# Antibody variants against a Paraburkholderia tail assembly chaperone

The target is a tail assembly chaperone from Paraburkholderia, or possibly one domain of it. Its site is largely helical, with adjoining strands and loops, and mixes hydrophobic side chains with polar and charged ones.

Target sequence: MPYVLAKNPTFTTLVRVVEPGTADDGSLETHEFTAEFKRLKRDEAEALMKSGQLAYVVLADVLVGWSGLKGEDGAVLPFTTQYRDALLQIPHAIVALWDAFLLNTSGAARKN

Starting antibody Fv: VH: EVTLKESGPALVKPTQTLTLTCTFSGFSLGTDVIEAGWIRQPPGKALEWLANINVFDVKNYNPSLKNRLTISKDTSKNQVVLTMTNMDPVDTATYYCARFHVFYIDVWGQGTMVTVSS VL: DIQMTQSPSSLSASVGDRVTITCLASEDIKNFLAWYQQKPGKAPKLLIYAASGLQSGVPSRFSGSGSGTDYTLTISSLQPEDFATYYCQQLAQPPYTFGGGTKVEIK

Predicted structure:
Amino acid sequence: MPYVLAKNPTFTTLVRVVEPGTADDGSLETHEFTAEFKRLKRDEAEALMKSGQLAYVVLADVLVGWSGLKGEDGAVLPFTTQYRDALLQIPHAIVALWDAFLLNTSGAARKN
Amino acid sequence: EVTLKESGPALVKPTQTLTLTCTFSGFSLGTDVIEAGWIRQPPGKALEWLANINVFDVKNYNPSLKNRLTISKDTSKNQVVLTMTNMDPVDTATYYCARFHVFYIDVWGQGTMVTVSS
Amino acid sequence: DIQMTQSPSSLSASVGDRVTITCLASEDIKNFLAWYQQKPGKAPKLLIYAASGLQSGVPSRFSGSGSGTDYTLTISSLQPEDFATYYCQQLAQPPYTFGGGTKVEIK
């Protein structure tokens, strides 16, 4: 097989969003889905981090897909720019997406 | 569980260089930590952010401290190190190391009191 | 640099009172704001992140609200263990400045 220089332009990773539960007892709810992100080279990632852009602005550029994300009625939501932007208005989701993106882009070990 | 512990001198003379070490336990700086950094608090005063360093080795420094600060990490020792030059009595404070995220600081060390006096 | 103006600097309230602490940023910080509680002799403890997100293990009587430049921490029913100094912090851009603090005393 010929050697292929091009790598997959994206990667996928599990994202775990932790939110306060609906009960007023301090319980937590965990929501999981798979996110698809642009695969950046080390210098591209470093330049993006030095740009001073807010995390949700960076995420709007690098988040390019997902699977298993559910709406309020339990139906799986398709990836659209409208749903992406709605997701990126949720602080707990921004935190979870950002952590997943940085850890996988930096080459740090993934968490289960 | 993740814990952080500061170590360094309790007493420093004016003009000397302070070196503080933060040791992380419960995870690896090389594989788990997103960002780390330092905050100080003079006695009876507000918290002041000093510096942070992320997994890409991108560093930010409080500009009010005019190149007196250097932050680095040593993943083999699971440590983050702060160096602060030309110490002055006004730098007397409790120094905290911490784990940073994009919206918050979630794990703080217990702090180490550094007194700068003759 | 983004300045954080926190008010009041101190307050006294009774157990059961609703307490409100405000932070004003000198420019829009896009919800990159955290609230911390600090008790005497201890490190700060995270209460609220991303302006409104409640940290794990923090009682639900604590809540954060606001947007843009105006942010509020609310304690809906003050308890004796809430005696502390509270700080806001912006994390929109370095330097990651803190508010001046609010000392809450319970009477």

Antibody residues are labelled VH or VL and numbered sequentially along each chain, while unlabelled residues belong to the target. All structures and binding outcomes here come from computation rather than measurement. Each variant is built on and compared with the template, the best design so far.

## 1. VH 32 and VL 49

This variant puts tyrosine in place of VH Asp32, which has no stable target contact, and asparagine in place of VL Tyr49, a framework residue that hydrogen-bonds to His92 and touches Val95. It ranks lower. No reliable pose emerges, so loss of the VL tyrosine's contacts is only a possible cause.

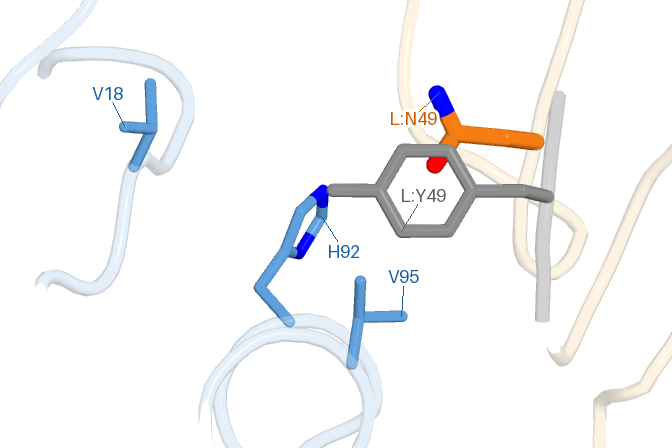
Asparagine (new, orange) in place of VL Tyr49 (old, gray), with target Val18, His92 and Val95 in blue. The close-ups each come from a single predicted structure, whose polar contacts are dashed; the description keeps to bonds found in a majority of the models.

## 2. VH 55 and VL 30

Methionine goes in place of VH Val55, which meets Ser106 from CDR-H2, and tyrosine in place of VL Lys30, which meets Leu54 and Tyr56 from CDR-L1. The pair is predicted to strengthen binding and enters the template. Methionine additionally reaches Leu102, while tyrosine keeps the lysine's partners. Either may improve hydrophobic packing, but their effects cannot be separated.

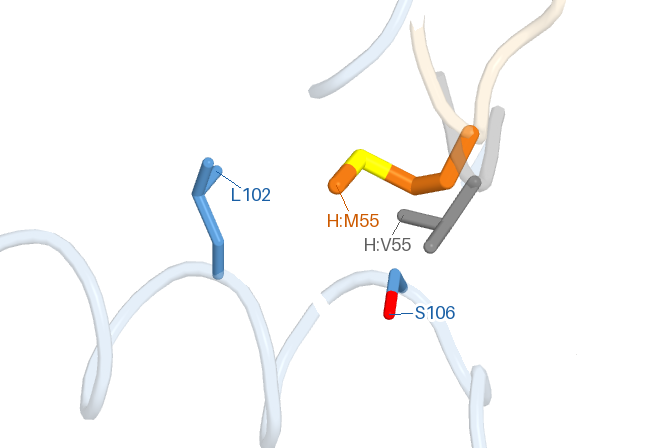
Methionine in place of VH Val55, with target Leu102 and Ser106.

## 3. VH 102

The change is methionine in place of VH Val102, which rests against Ala55 and Trp98 from CDR-H3. The modelled interface deteriorates. Methionine finds the same partners, suggesting that its length and flexibility bring a cost without adding useful contact.

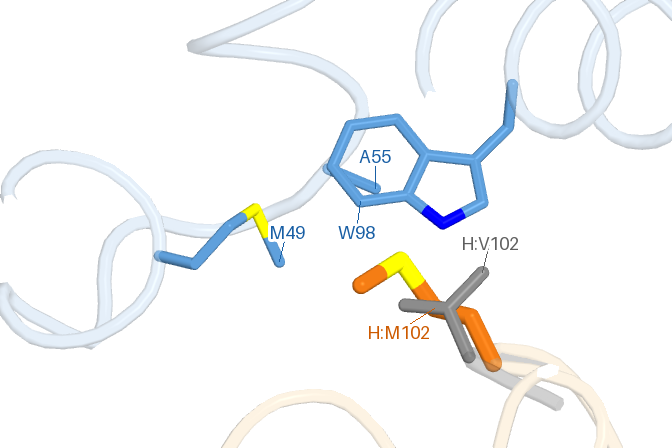
Methionine in place of VH Val102, with target Met49, Ala55 and Trp98.

## 4. VH 31

Leucine stands in place of VH Thr31, a CDR-H1 residue that grazes Ala108, Ala109 and Lys111. This is predicted to weaken binding. Leucine only brushes Leu103, so the larger hydrophobic side chain probably gains little burial.

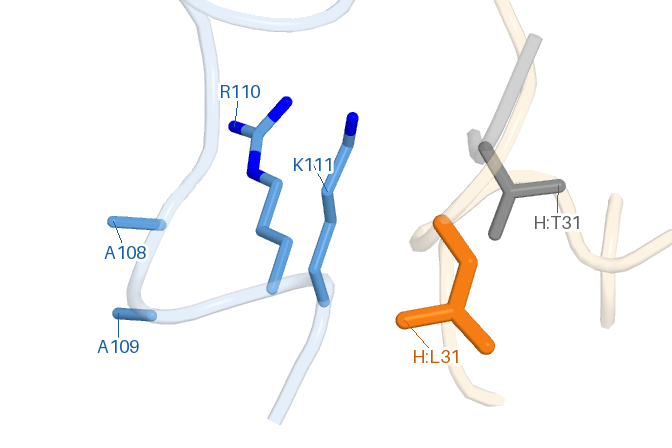
Leucine in place of VH Thr31, with target Ala108, Ala109, Arg110 and Lys111.

## 5. VH 103

This variant has isoleucine in place of VH Phe103, whose ring lies against Ala55, Ile94 and Val95 from CDR-H3. It ranks lower. Isoleucine retains only Val95, although VH Phe56 gains contact with Thr105. The broad ring apparently spans a surface that a shorter, branched side chain cannot.

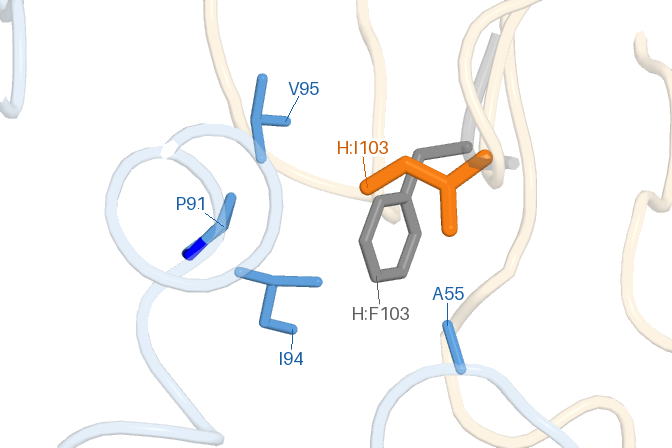
Isoleucine in place of VH Phe103, with target Ala55, Pro91, Ile94 and Val95.

## 6. VL 31 and VL 53

Leucine goes in place of VL Asn31, which skims Gln89 from CDR-L1, and glutamine in place of VL Gly53, which skims Pro91 and His92 from CDR-L2. Together they are predicted to impair binding. Leucine lightly touches Pro91, glutamine hydrogen-bonds to His92, and VH Phe103 gains Pro91, but VH Tyr104 loses Val95. The new bond may come at the price of disturbed packing.

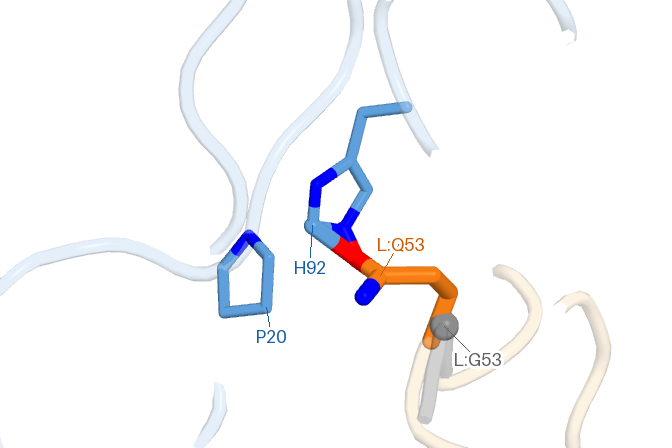
Glutamine in place of VL Gly53, with target Pro20 and His92 and the old binder superimposed on the new pose.

## 7. VH 101 and VH 104

CDR-H3 receives arginine in place of VH His101 and glycine in place of VH Tyr104. Both original residues touch Val95, and the histidine also hydrogen-bonds to Asp99. The variant ranks about the same, and the template is kept. Arginine forms a salt bridge with Asp99, while both positions lose Val95. VH Ile34 gains Asp99 and Leu102, and VH Met55 gains Leu103, so gains and losses plausibly cancel.

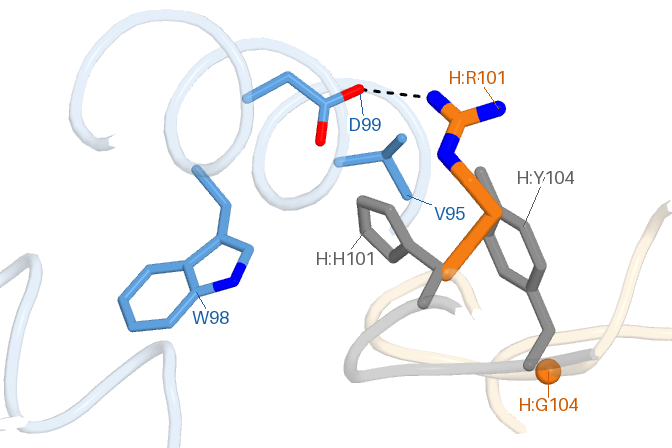
Arginine in place of VH His101 and glycine in place of VH Tyr104, with target Val95, Trp98 and Asp99.

## 8. VL 32 and VL 56

Tyrosine stands in place of VL Phe32, which contacts Leu54, Ala55 and Tyr56 from CDR-L1, and phenylalanine in place of VL Ser56, which just reaches Leu28 from CDR-L2. The modelled interface improves, and both changes carry forward. Tyrosine hydrogen-bonds to the backbone of Ala55 and Tyr56, while phenylalanine covers Val18, Glu19, Pro20 and Leu28. Burial of this mostly nonpolar strand surface may help, though neither change is tested alone.

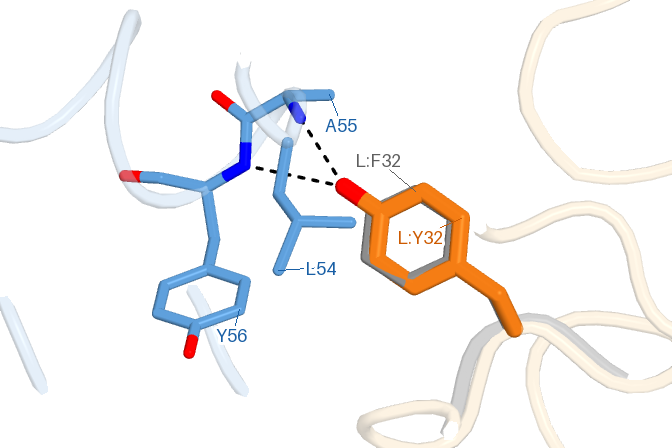
Tyrosine in place of VL Phe32, with target Leu54, Ala55 and Tyr56.

## 9. VL 50

The change is phenylalanine in place of VL Ala50, a CDR-L2 residue touching Pro91. It is predicted to improve binding and joins the template. The ring spans Gln89, Pro91 and Ile94, probably filling space that alanine leaves empty. VL Asn31 also gains a hydrogen bond to Gln89, while VH Val102 loses Ala55.

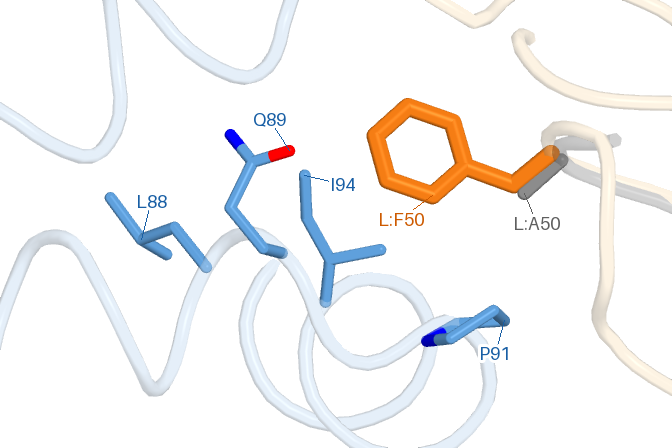
Phenylalanine in place of VL Ala50, with target Leu88, Gln89, Pro91 and Ile94.

## 10. VL 53

Serine goes in place of VL Gly53, which makes marginal contact with Pro91 and His92. The variant ranks far lower. Serine merely grazes Pro91, but VH contacts rearrange: VH His101 loses Val95 and its bond to Asp99, VH Asp32 loses Lys111, and VH Ile34 gains Asp99, Leu102 and Leu103. Since the glutamine variant also ranks lower, glycine may permit a close approach or backbone shape that side chains disrupt.

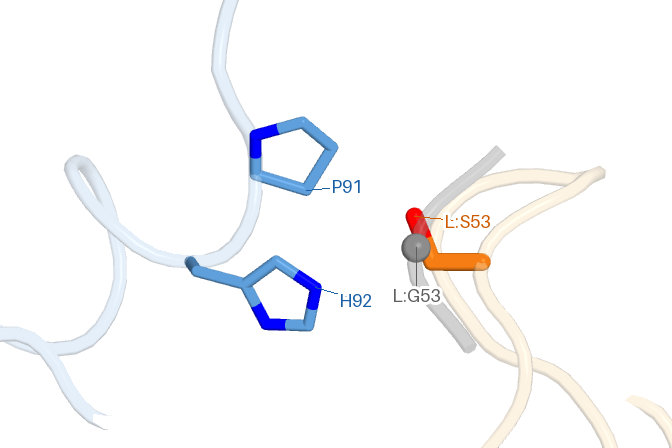
Serine in place of VL Gly53, with target Pro91 and His92.

## 11. VL 31 and VL 54

This variant puts proline in place of VL Asn31, now hydrogen-bonded to Gln89, and tyrosine in place of VL Leu54, whose backbone bonds to His92 from CDR-L2. The pair is predicted to weaken binding. Tyrosine keeps that backbone bond and adds Pro20, and VH Val102 regains Ala55, but proline makes no lasting contact. Losing the Gln89 bond or constraining the loop may outweigh the gains.

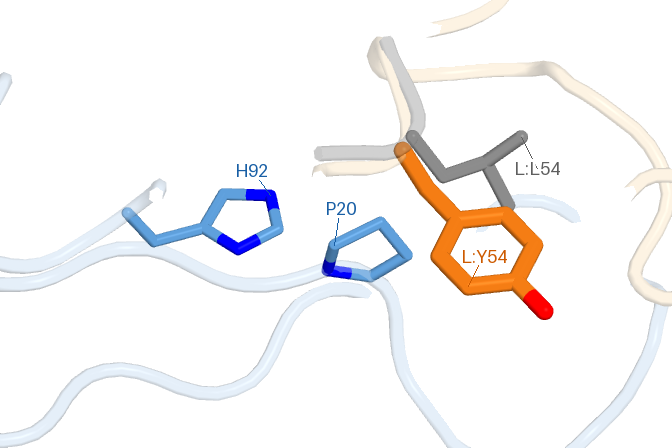
Tyrosine in place of VL Leu54, with target Pro20 and His92.

## 12. VL 50 and VL 92

Isoleucine stands in place of VL Phe50, which covers Gln89, Pro91 and Ile94, and tyrosine in place of VL Ala92, which brushes Leu54 from CDR-L3. The modelled interface deteriorates. Tyrosine settles against Leu54, but isoleucine misses Gln89, and other losses include the bond from VL Asn31 to Gln89. This fits a preference for a ring at VL 50, although the tyrosine could share responsibility.

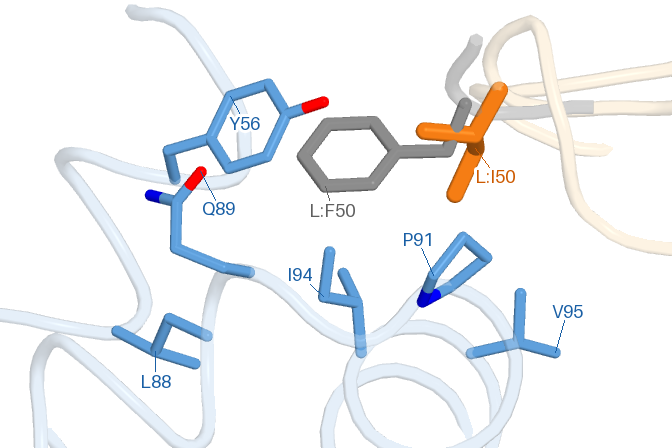
Isoleucine in place of VL Phe50, with target residues including Gln89, Pro91 and Ile94.

## 13. VL 30 and VL 31

CDR-L1 receives tryptophan in place of VL Tyr30, which touches Leu54 and Tyr56, and tyrosine in place of VL Asn31, the hydrogen-bond partner of Gln89. The changes are predicted to impair binding. Tryptophan keeps only Leu54, and tyrosine skims Gln89 without bonding. Two enlarged neighbours may fit this surface less closely.

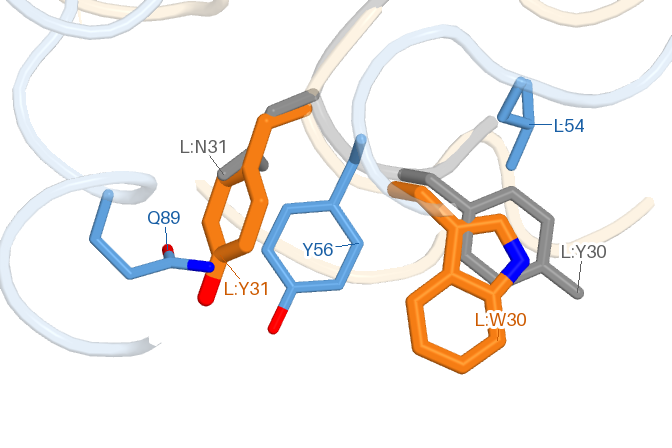
Tryptophan in place of VL Tyr30 and tyrosine in place of VL Asn31, with target Leu54, Tyr56 and Gln89.

## 14. VH 31 and VL 32

Alanine goes in place of VH Thr31, which grazes Ala108 and Ala109, and phenylalanine in place of VL Tyr32, which touches Leu54 and Tyr56 and bonds to the backbone of Ala55 and Tyr56. The variant ranks higher and becomes the template. Alanine has no persistent contact, while phenylalanine lies against Leu54, Ala55 and Tyr56. VH Val102 regains Ala55, whereas VL Tyr30 loses Tyr56 and VH Asp32 loses Lys111. The tyrosine's hydrogen bonds appear dispensable, but the contacts do not reveal which change helps.

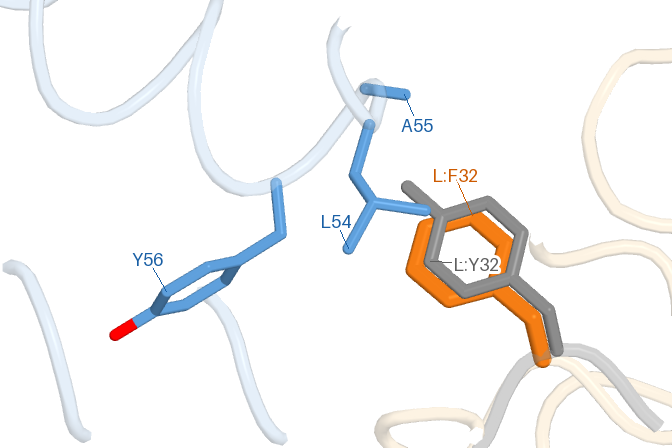
Phenylalanine in place of VL Tyr32, with target Leu54, Ala55 and Tyr56.

## 15. VH 29 and VH 101

This variant has valine in place of VH Leu29, a CDR-H1 residue without stable target contact, and glutamine in place of VH His101, which touches Val95 and bonds to Asp99. It is predicted to weaken binding greatly. Valine likewise finds no partner, glutamine scarcely reaches Asp99, VH Phe56 loses Ser106 and VH Val102 loses Ala55, although VL Tyr30 regains Tyr56. Loss of the histidine's interactions is a plausible cause, but valine could also alter the support beneath CDR-H1.

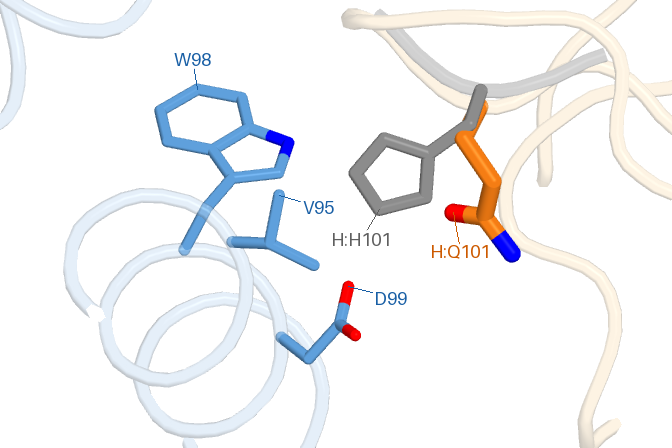
Glutamine in place of VH His101, with target Val95, Trp98 and Asp99.

## The resulting design and the target's preferences

Variant 14 is the best overall and ranks far higher than the start, from which it differs by VH Ala31, VH Met55, VL Tyr30, VL Phe50 and VL Phe56.

Final sequence: VH: EVTLKESGPALVKPTQTLTLTCTFSGFSLGADVIEAGWIRQPPGKALEWLANINMFDVKNYNPSLKNRLTISKDTSKNQVVLTMTNMDPVDTATYYCARFHVFYIDVWGQGTMVTVSS VL: DIQMTQSPSSLSASVGDRVTITCLASEDIYNFLAWYQQKPGKAPKLLIYFASGLQFGVPSRFSGSGSGTDYTLTISSLQPEDFATYYCQQLAQPPYTFGGGTKVEIK

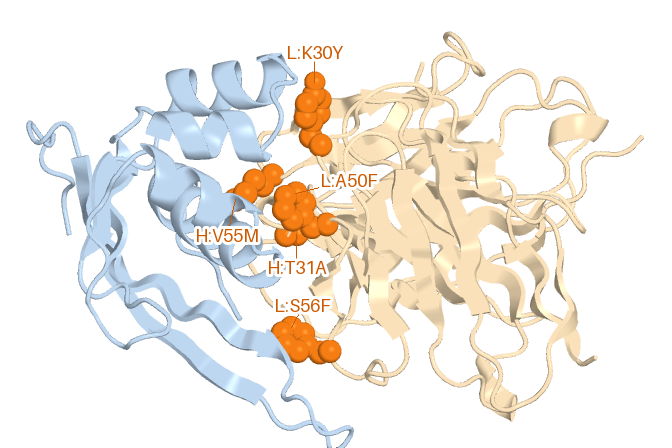
The final complex, with the target pale blue, the binder pale orange and side chains that differ from the start as orange spheres.

The predictions favor aromatic coverage of the helical surface around Pro91, Ile94 and Val95, supplied by VH Phe103, VH Tyr104, VL Tyr49 and VL Phe50. Single changes support the two phenylalanines most directly. Paired changes also favor a ring at VL 56 over the strands, rings at VL 30 and VL 32 beside Leu54, and methionine at VH 55 reaching Leu102. VH Phe56 and VH Val58 cover Met49 but are never varied.

Among polar contacts, the models favor a partner for Asp99 at VH 101, either histidine or perhaps arginine, along with hydrogen bonds from VL Asn31 to Gln89 and from VL Tyr49 to His92. Elsewhere they prefer compact residues: glycine at VL 53, valine at VH 102 and a small side chain at VH 31. They disfavor added bulk at those positions, and new contacts that come at the expense of the existing CDR-H3 packing or the bond to Gln89.